# Side-chain changes in a minibinder for an *Undibacterium* immunity protein

The starting design is an 89-residue minibinder that lays two helices against the strands and loops of its target, immunity protein 10 of a polymorphic toxin system from *Undibacterium*. All structures and outcomes here are a model's predictions, plausible but untested by experiment.

Target sequence: MIIQFSASEAAMDTEYETVTTGVTNGEEYLLFQRHEIHGDEDDTGVYIEYQDQCQAGENIVASVSLSRNLLTVILAAPLYQRKEISSFEICLNISDAQFTALRQGLEFTFWDRMDQLLIVE

Starting binder: MNVKTKEDLKEFGKALYKFSKEMKYNARQLVKVQTLLGYIRRIIEKGLEEGKDNTFKVEVVPKDENGLVLDIIITDPKGEEVVFRLDLN

Co-folded model of the target and the binder:
Amino acid sequence: MIIQFSASEAAMDTEYETVTTGVTNGEEYLLFQRHEIHGDEDDTGVYIEYQDQCQAGENIVASVSLSRNLLTVILAAPLYQRKEISSFEICLNISDAQFTALRQGLEFTFWDRMDQLLIVE
Amino acid sequence: MNVKTKEDLKEFGKALYKFSKEMKYNARQLVKVQTLLGYIRRIIEKGLEEGKDNTFKVEVVPKDENGLVLDIIITDPKGEEVVFRLDLN
Repeated sequence: MIIQFSASEAAMDTEYETVTTGVTNGEEYLLFQRHEIHGDEDDTGVYIEYQDQCQAGENIVASVSLSRNLLTVILAAPLYQRKEISSFEICLNISDAQFTALRQGLEFTFWDRMDQLLIVE
Repeated sequence: MNVKTKEDLKEFGKALYKFSKEMKYNARQLVKVQTLLGYIRRIIEKGLEEGKDNTFKVEVVPKDENGLVLDIIITDPKGEEVVFRLDLN
């Protein structure tokens, strides 16, 4: 199943040695998390979450494609719940500043696996 | 809420998101909440794995009418409290 929604906002935050990058429209969200310290004991990889922590997974992302108006995420393994979800296609209606934050957050999140992240100009 | 298992912690996260949705948090507010929850999750999961009969208590205490200032209170198995203040203004 492909989850599709339009995001009107995007943000990145760094606190408590955790980097969170997310998109939302106020009803739905998709976010990623990564430990801030590269190679640290607590750095267990890429975390993804859709709507709540029961619809999440660690190291289950196959690829992310980001253009100015579209975020596409393909899963290599299922979320903990809602295992029928295989991908996300998220239309981006966000500001240039929010897009920059989204791009920067994803680049940080995938720092050691950049072949999974495609930035489309 | 009492947290004895990883499943209890996930239920806390679900409750916190429902609260976030009721308060209509924007993306910046949402990611700040989820950043703290990610940190809390990492700490509590380690604590649950390190000992038998470890029970944590996790509470959300709104400090304003709009739910934009929250205290997240964690009580460890020894009864010691740590308070995290989220200011989402």

Binder helix 2 supplies most of the interface, crossing the target's strands and reaching its acidic Asp13 and Glu15. Helix 1 lies along target residues Glu27, Tyr29 and Gln51 to Cys54, while binder strand 4 touches the target's Tyr16. Each trial changes the binder and is compared with the incumbent, the best design so far.

## Trial 1: positions 17 and 27

Phenylalanine in place of Tyr17 (helix 1) and serine in place of Ala27 (helix 2) are predicted to destabilize the complex greatly. The model cannot place this variant reliably. Tyr17 originally hydrogen-bonds to the backbone of target Glu27, and Ala27 nestles against target Glu9 and Ala10. Removing one hydroxyl or adding the other could be responsible.

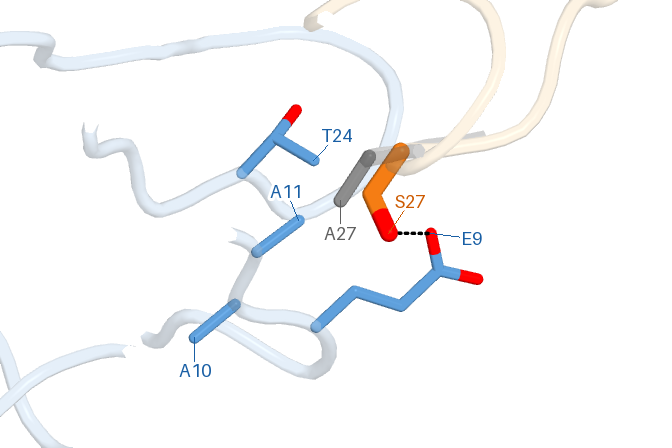
Serine in place of Ala27 near target Glu9, Ala10 and Ala11, with the old side chain gray, the new one orange and target residues blue. Here and below, any dashes link polar atoms that lie close in one sampled model; only those that persist from model to model count as bonds in the text.

## Trial 2: positions 17 and 32

With phenylalanine in place of Tyr17 and arginine in place of Lys32 (helix 2), the design comes out behind in the prediction. Phe17 still meets target Tyr29 and Gln51 but lacks the hydroxyl to bond with Glu27. Arg32 preserves the salt bridges to target Asp13 and Glu15, although binder Thr35 loses its hydrogen bond to Asp13. Since Phe17 permits a defined pose here, suspicion in trial 1 shifts toward Ser27.

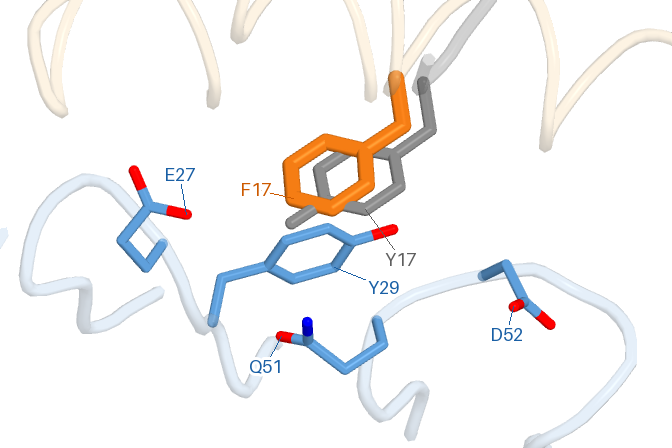
Phenylalanine in place of Tyr17, with target Glu27, Tyr29 and Gln51.

## Trial 3: positions 9, 27, 30 and 84

Tyrosine in place of Leu9 (helix 1), lysine in place of Ala27, phenylalanine in place of Leu30 (helix 2) and tryptophan in place of Phe84 (strand 4) come out far behind in the prediction. No dependable binding arrangement emerges. The original residues meet target Gln53 (faintly), Glu9, Tyr29 and Tyr16, respectively. Every replacement is larger, so crowding is plausible, though its source is unresolved.

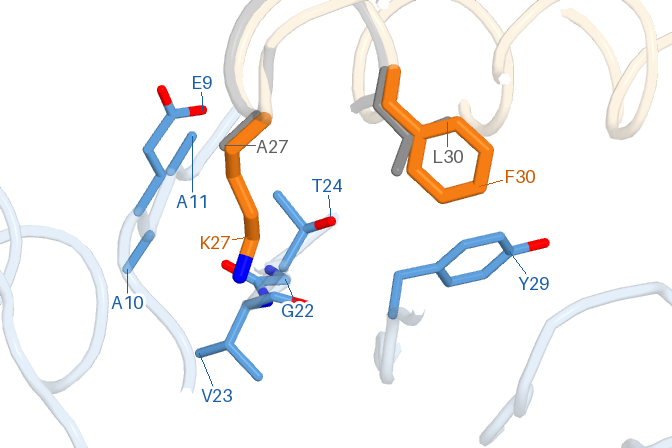
Lysine in place of Ala27 and phenylalanine in place of Leu30, overlaid on the earlier pose near target Glu9, Ala10 and Tyr29.

## Trial 4: positions 14, 30, 32 and 42

Arginine in place of Lys14 (helix 1), with glutamine in place of Leu30, leucine in place of Lys32 and glutamate in place of Arg42 (all helix 2), is predicted to destabilize the complex severely. The pose becomes uncertain. Lys14 had rested on target Asp52, Leu30 on Tyr29, and Arg42 had hydrogen-bonded to Tyr16 and Thr18. Removing positive charge at 32 and reversing it at 42 probably suits this acidic surface poorly.

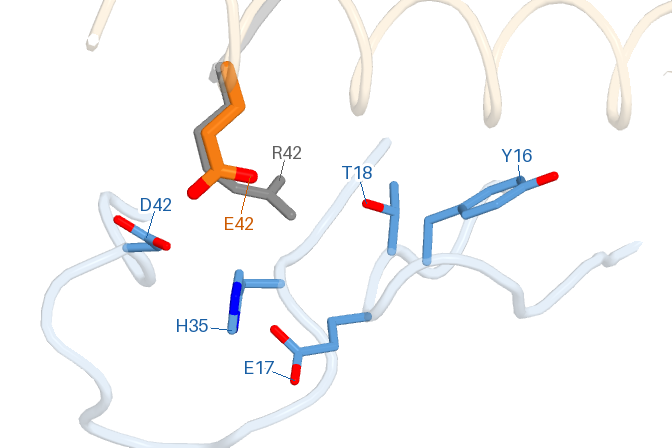
Glutamate in place of Arg42, overlaid on the earlier pose near target Tyr16, Thr18 and Asp42.

## Trial 5: positions 10 and 42

Glutamine in place of Lys10 (helix 1) and glutamate in place of Arg42 leave the design far behind in the prediction. Gln10 keeps contact with target Cys54 but loses Tyr80. Glu42, unable to donate arginine's hydrogen bonds, disengages, and binder Thr35 loses touch with target Thr18 and its bond to Asp13. The charge reversal is the likelier cause.

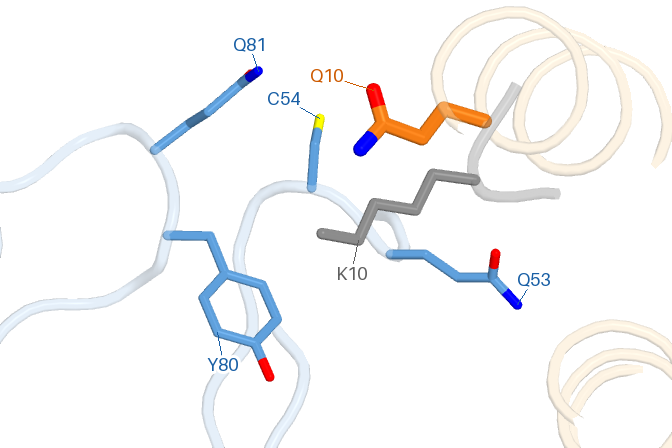
Glutamine in place of Lys10, with target Gln53, Cys54 and Tyr80.

## Trial 6: positions 37 and 84

Glutamine in place of Leu37 (helix 2) and tyrosine in place of Phe84 come out level in the prediction. They keep their respective contacts with target Gln53 and Tyr16, suggesting that both sites tolerate added polarity. Binder Lys32 loses its salt bridge to target Glu15 without evident net cost. The starting design remains the incumbent.

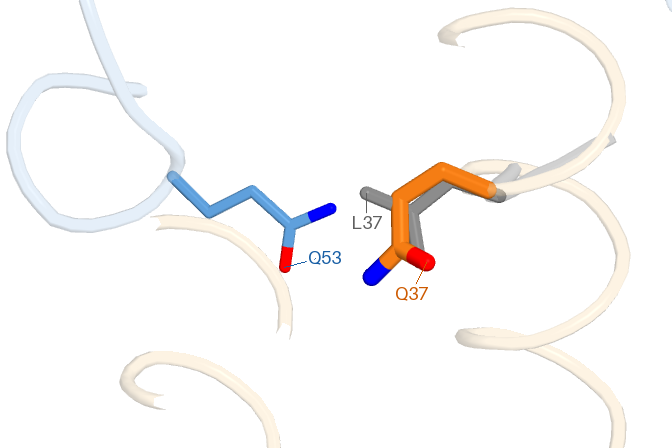
Glutamine in place of Leu37, beside target Gln53.

## Trial 7: positions 36 and 39

Threonine in place of Leu36 and histidine in place of Tyr39, both on helix 2, are predicted to destabilize the complex. Old and new residues alike touch target Tyr16, so the contacts offer no clear explanation. Smaller, more polar side chains may cover its ring less well.

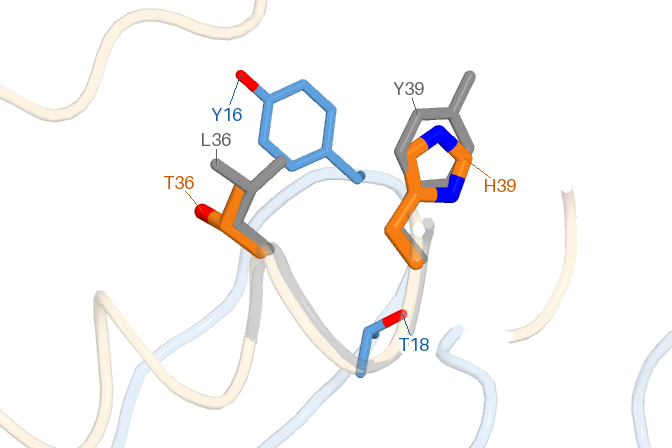
Threonine in place of Leu36 and histidine in place of Tyr39, with target Tyr16 and Thr18.

## Trial 8: positions 30 and 47

Phenylalanine in place of Leu30 and alanine in place of Gly47 (helix 2) are predicted to stabilize the complex greatly. Leucine lay against target Thr24 and Tyr29, whereas phenylalanine meets Tyr29 and Leu31, a hydrophobic patch suited to a ring. Position 47 has no lasting target contact either way, but alanine generally steadies a helix. Either change may contribute, and both enter the new incumbent.

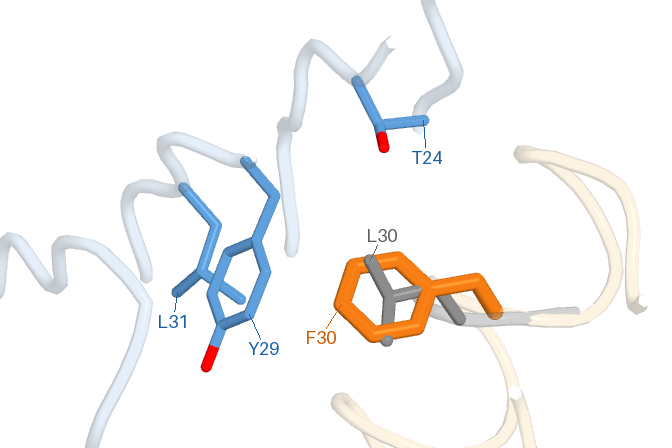
Phenylalanine in place of Leu30, with target Thr24, Tyr29 and Leu31.

## Trial 9: positions 17 and 32

The prediction puts aspartate in place of Tyr17, paired with leucine in place of Lys32, far behind. Asp17 hydrogen-bonds to target Tyr29 but gives up the Glu27 bond and brings negative charge near Glu49. Leu32 touches target Asp13 but cannot form lysine's salt bridges. Binder Lys21 also loses a salt bridge to target Glu27. Poorer charge matching probably explains the setback.

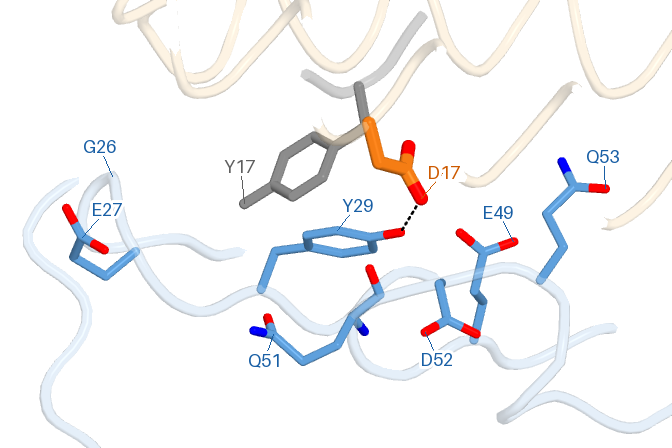
Aspartate in place of Tyr17, with target Glu27, Tyr29 and Glu49.

## Trial 10: positions 30, 35, 85 and 86

Tryptophan in place of Phe30 and valine in place of Thr35 (helix 2), with methionine in place of Arg85 and aspartate in place of Leu86 (strand 4), are predicted to destabilize the complex sharply. Trp30 keeps the same partners, and Met85 gains a backbone hydrogen bond to target Tyr16. However, valine matches threonine's shape without its hydroxyl, forfeiting the bonds to target Asp13 and Thr20. Asp86 also puts like charge near target Glu15, a second plausible cost.

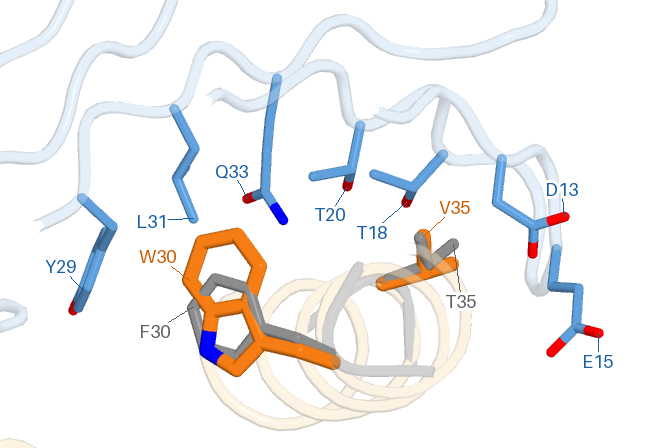
Valine in place of Thr35 and tryptophan in place of Phe30, with target Asp13, Thr20, Tyr29 and Leu31.

## Trial 11: positions 17, 32, 37 and 46

With tryptophan in place of Tyr17 and, on helix 2, methionine in place of Lys32, isoleucine in place of Leu37 and serine in place of Lys46, the design falls far behind in the prediction. Trp17 leans on target Gly26, Glu27 and Tyr29 without tyrosine's hydrogen bond. Ile37, like leucine, only grazes target Gln53. The departing lysines take away salt bridges to target Asp13, Glu15 and Asp42, which added hydrophobic bulk apparently cannot replace.

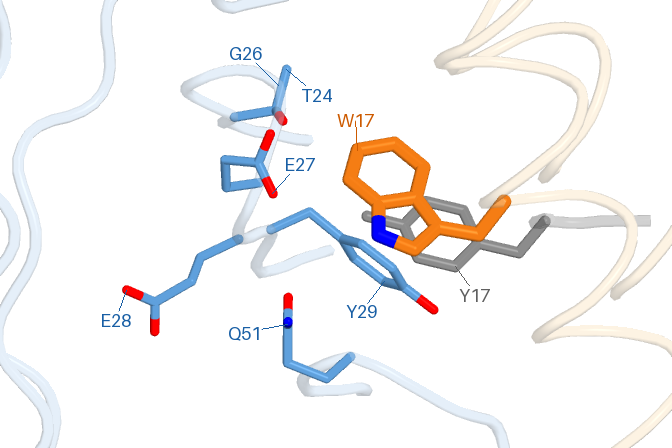
Tryptophan in place of Tyr17, with target Gly26, Glu27 and Tyr29.

## Trial 12: positions 10 and 14

Phenylalanine in place of Lys10 and arginine in place of Lys14 come out ahead in the prediction. Phe10 inherits the contacts with target Gln53 and Cys54, and Arg14 the salt bridge to Asp52. Binder Arg42 even loses its bond to the backbone of target Tyr16, so the contacts do not explain the gain. A ring may simply cover the uncharged patch better. Both changes join the incumbent.

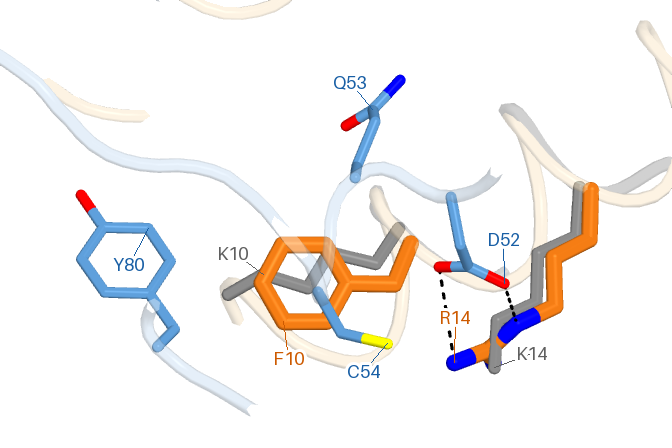
Phenylalanine in place of Lys10 and arginine in place of Lys14, with target Asp52, Gln53, Cys54 and Tyr80.

## Trial 13: positions 43 and 51

Valine in place of Ile43 (helix 2) and valine in place of Gly51 (a loop) leave predicted stability about the same. Neither position engages the target persistently, before or after, and the incumbent stands.

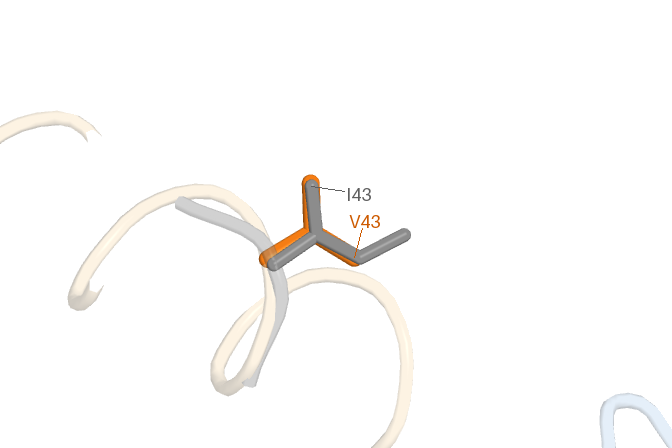
Valine in place of Ile43, with no target residue close enough to draw.

## Trial 14: positions 66 and 69

Lysine in place of Asn66 (a loop) and isoleucine in place of Val69 (strand 3) draw level in the prediction. Neither old nor new side chains hold a target contact, so the added charge has no evident partner. The pair is set aside.

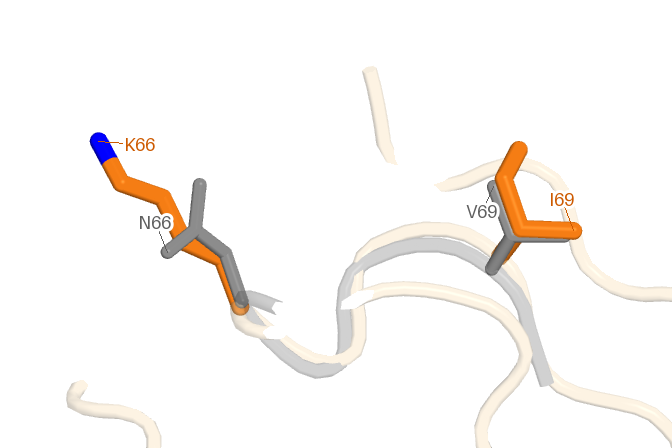
Lysine in place of Asn66 and isoleucine in place of Val69, with no target residue nearby.

## Trial 15: positions 9, 21, 26 and 30

Histidine in place of Leu9, leucine in place of Lys21 (helix 1), arginine in place of Asn26 (a loop) and isoleucine in place of Phe30 are predicted to destabilize the complex greatly. His9 gains a hydrogen bond to target Gln53, and Arg26 a salt bridge to Glu9. Yet Ile30 leaves target Tyr29 and Leu31, merely brushing Thr24, while binder residues 21 and 32 lose their salt bridges. New peripheral bonds seem unable to repay these losses.

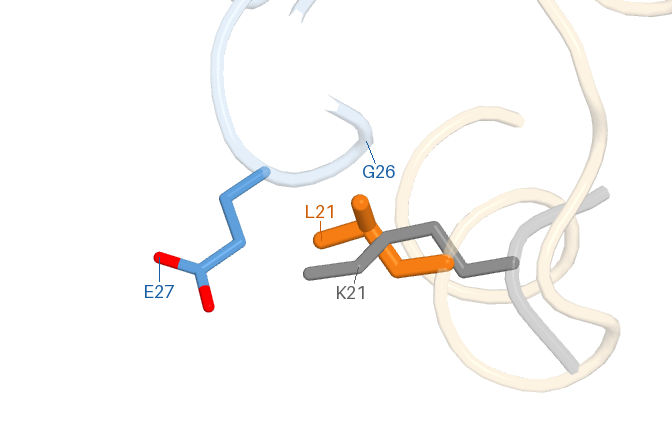
Leucine in place of Lys21, with target Gly26 and Glu27.

## Trial 16: positions 30 and 41

Leucine in place of Phe30 and phenylalanine in place of Arg41 (helix 2) come out far behind in the prediction. Leu30 returns to target Thr24 and Tyr29, leaving Leu31. Phe41 meets target Gln53, abandoning arginine's hydrogen bond to Gln33 and its contact with Tyr47. The result fits a preference for Phe30, but losing the arginine could matter as much.

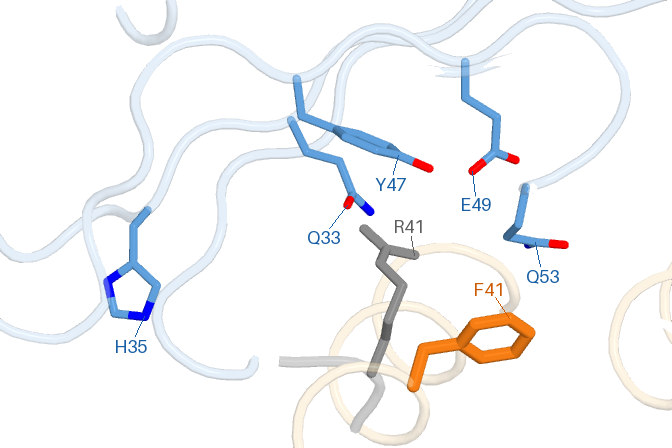
Phenylalanine in place of Arg41, with target Gln33, Tyr47 and Gln53.

## Trial 17: positions 15, 58, 66 and 69

Leucine in place of Ala15 (helix 1), alanine in place of Val58 (strand 2), lysine in place of Asn66 and isoleucine in place of Val69 are predicted to stabilize the complex. None makes steady target contact. Elsewhere, binder Arg41 and the Leu9 backbone gain hydrogen bonds to target Gln53, and Arg42 regains its bond to the Tyr16 backbone. The last two changes were neutral in trial 14, so the first two may adjust the binder's internal packing, independently or with their help. All four pass into the incumbent.

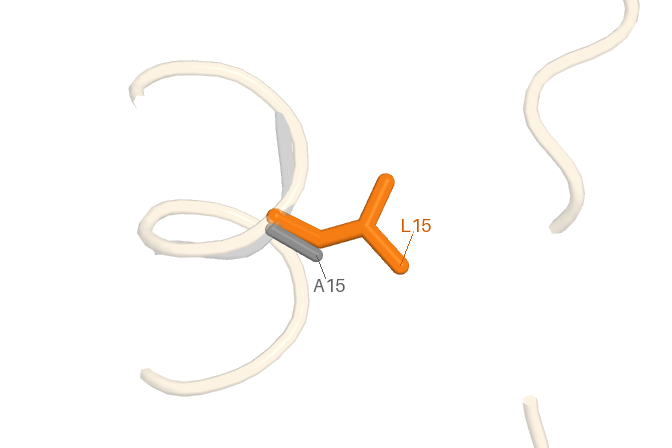
Leucine in place of Ala15, with no target residue close enough to draw.

## Trial 18: positions 31 and 35

Methionine in place of Val31 (helix 2) and glutamine in place of Thr35 put the design far behind in the prediction. Met31 keeps target Thr20 but trades Ala11, Met12 and Asp13 for Gly22 and Leu31. Gln35 bonds to target Thr20 and the backbones of Asp13 and Thr18, yet binder Gln34 and Arg41 lose their bonds to target Gln33. The longer side chains may disturb the seating of the helix.

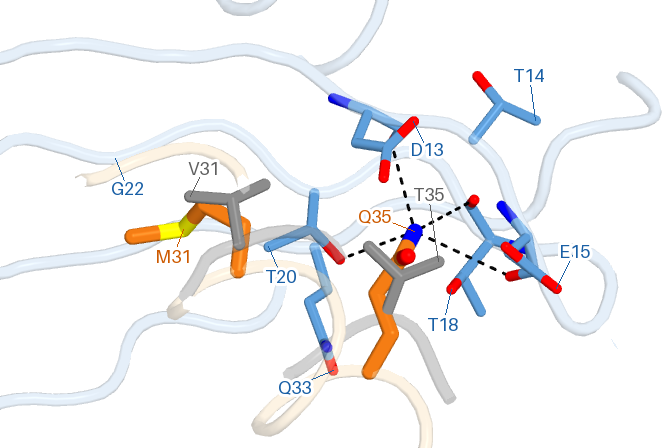
Methionine in place of Val31 and glutamine in place of Thr35, with target Asp13, Thr18, Thr20 and Gln33.

## Trial 19: positions 27, 32, 36 and 84

Methionine in place of Ala27, valine in place of Lys32, methionine in place of Leu36 and tryptophan in place of Phe84 are predicted to destabilize the complex markedly. Met27 keeps the backbone bond to target Glu9 and extends to Ala11 and Gly22 through Thr24. Met36 and Trp84 stay on target Tyr16. Val32 cannot form the salt bridge to target Asp13, however, and binder Thr35 and Arg42 lose bonds to Asp13 and Tyr16. Wider contact apparently fails to offset these polar losses.

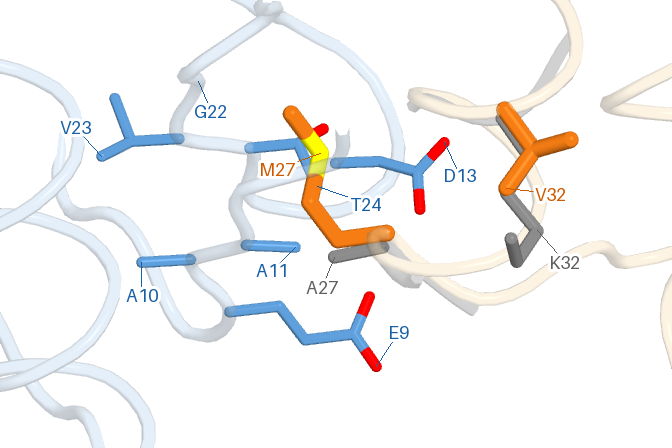
Methionine in place of Ala27 and valine in place of Lys32, with target Glu9, Ala11, Asp13 and Thr24.

## What the predictions favor

The best design is the incumbent from trial 17, which comes out far ahead of the start in the prediction and has a confidently modelled interface. It carries Phe10, Arg14, Leu15, Phe30, Ala47, Ala58, Lys66 and Ile69.

Final binder: MNVKTKEDLFEFGRLLYKFSKEMKYNARQFVKVQTLLGYIRRIIEKALEEGKDNTFKAEVVPKDEKGLILDIIITDPKGEEVVFRLDLN

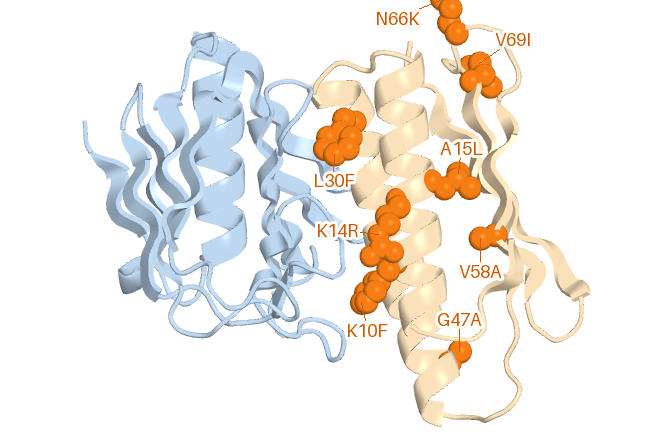
The final complex, with the target pale blue, the binder pale orange and side chains that differ from the start as orange spheres.

Because changes come in groups, individual preferences remain inferences. On binder helix 2, which carries the interface, the predictions favor compact residues at 27 and 31, phenylalanine at 30 against target Tyr29, and threonine at 35 bonding to target Asp13 and Thr20. They favor positive charge at binder position 32, arginines at 41 and 42 as hydrogen-bond donors, and Leu36, Tyr39 and an aromatic residue at 84 around the target's Tyr16.

On helix 1, they favor phenylalanine at 10, arginine at 14 beside target Asp52, and tyrosine at 17 reaching the backbone of target Glu27. Residues away from the interface may help position these groups. The predictions disfavor acidic side chains facing this acidic target, removing the charge at 32, and enlarging the close-fitting residues of helix 2 at the expense of established hydrogen bonds.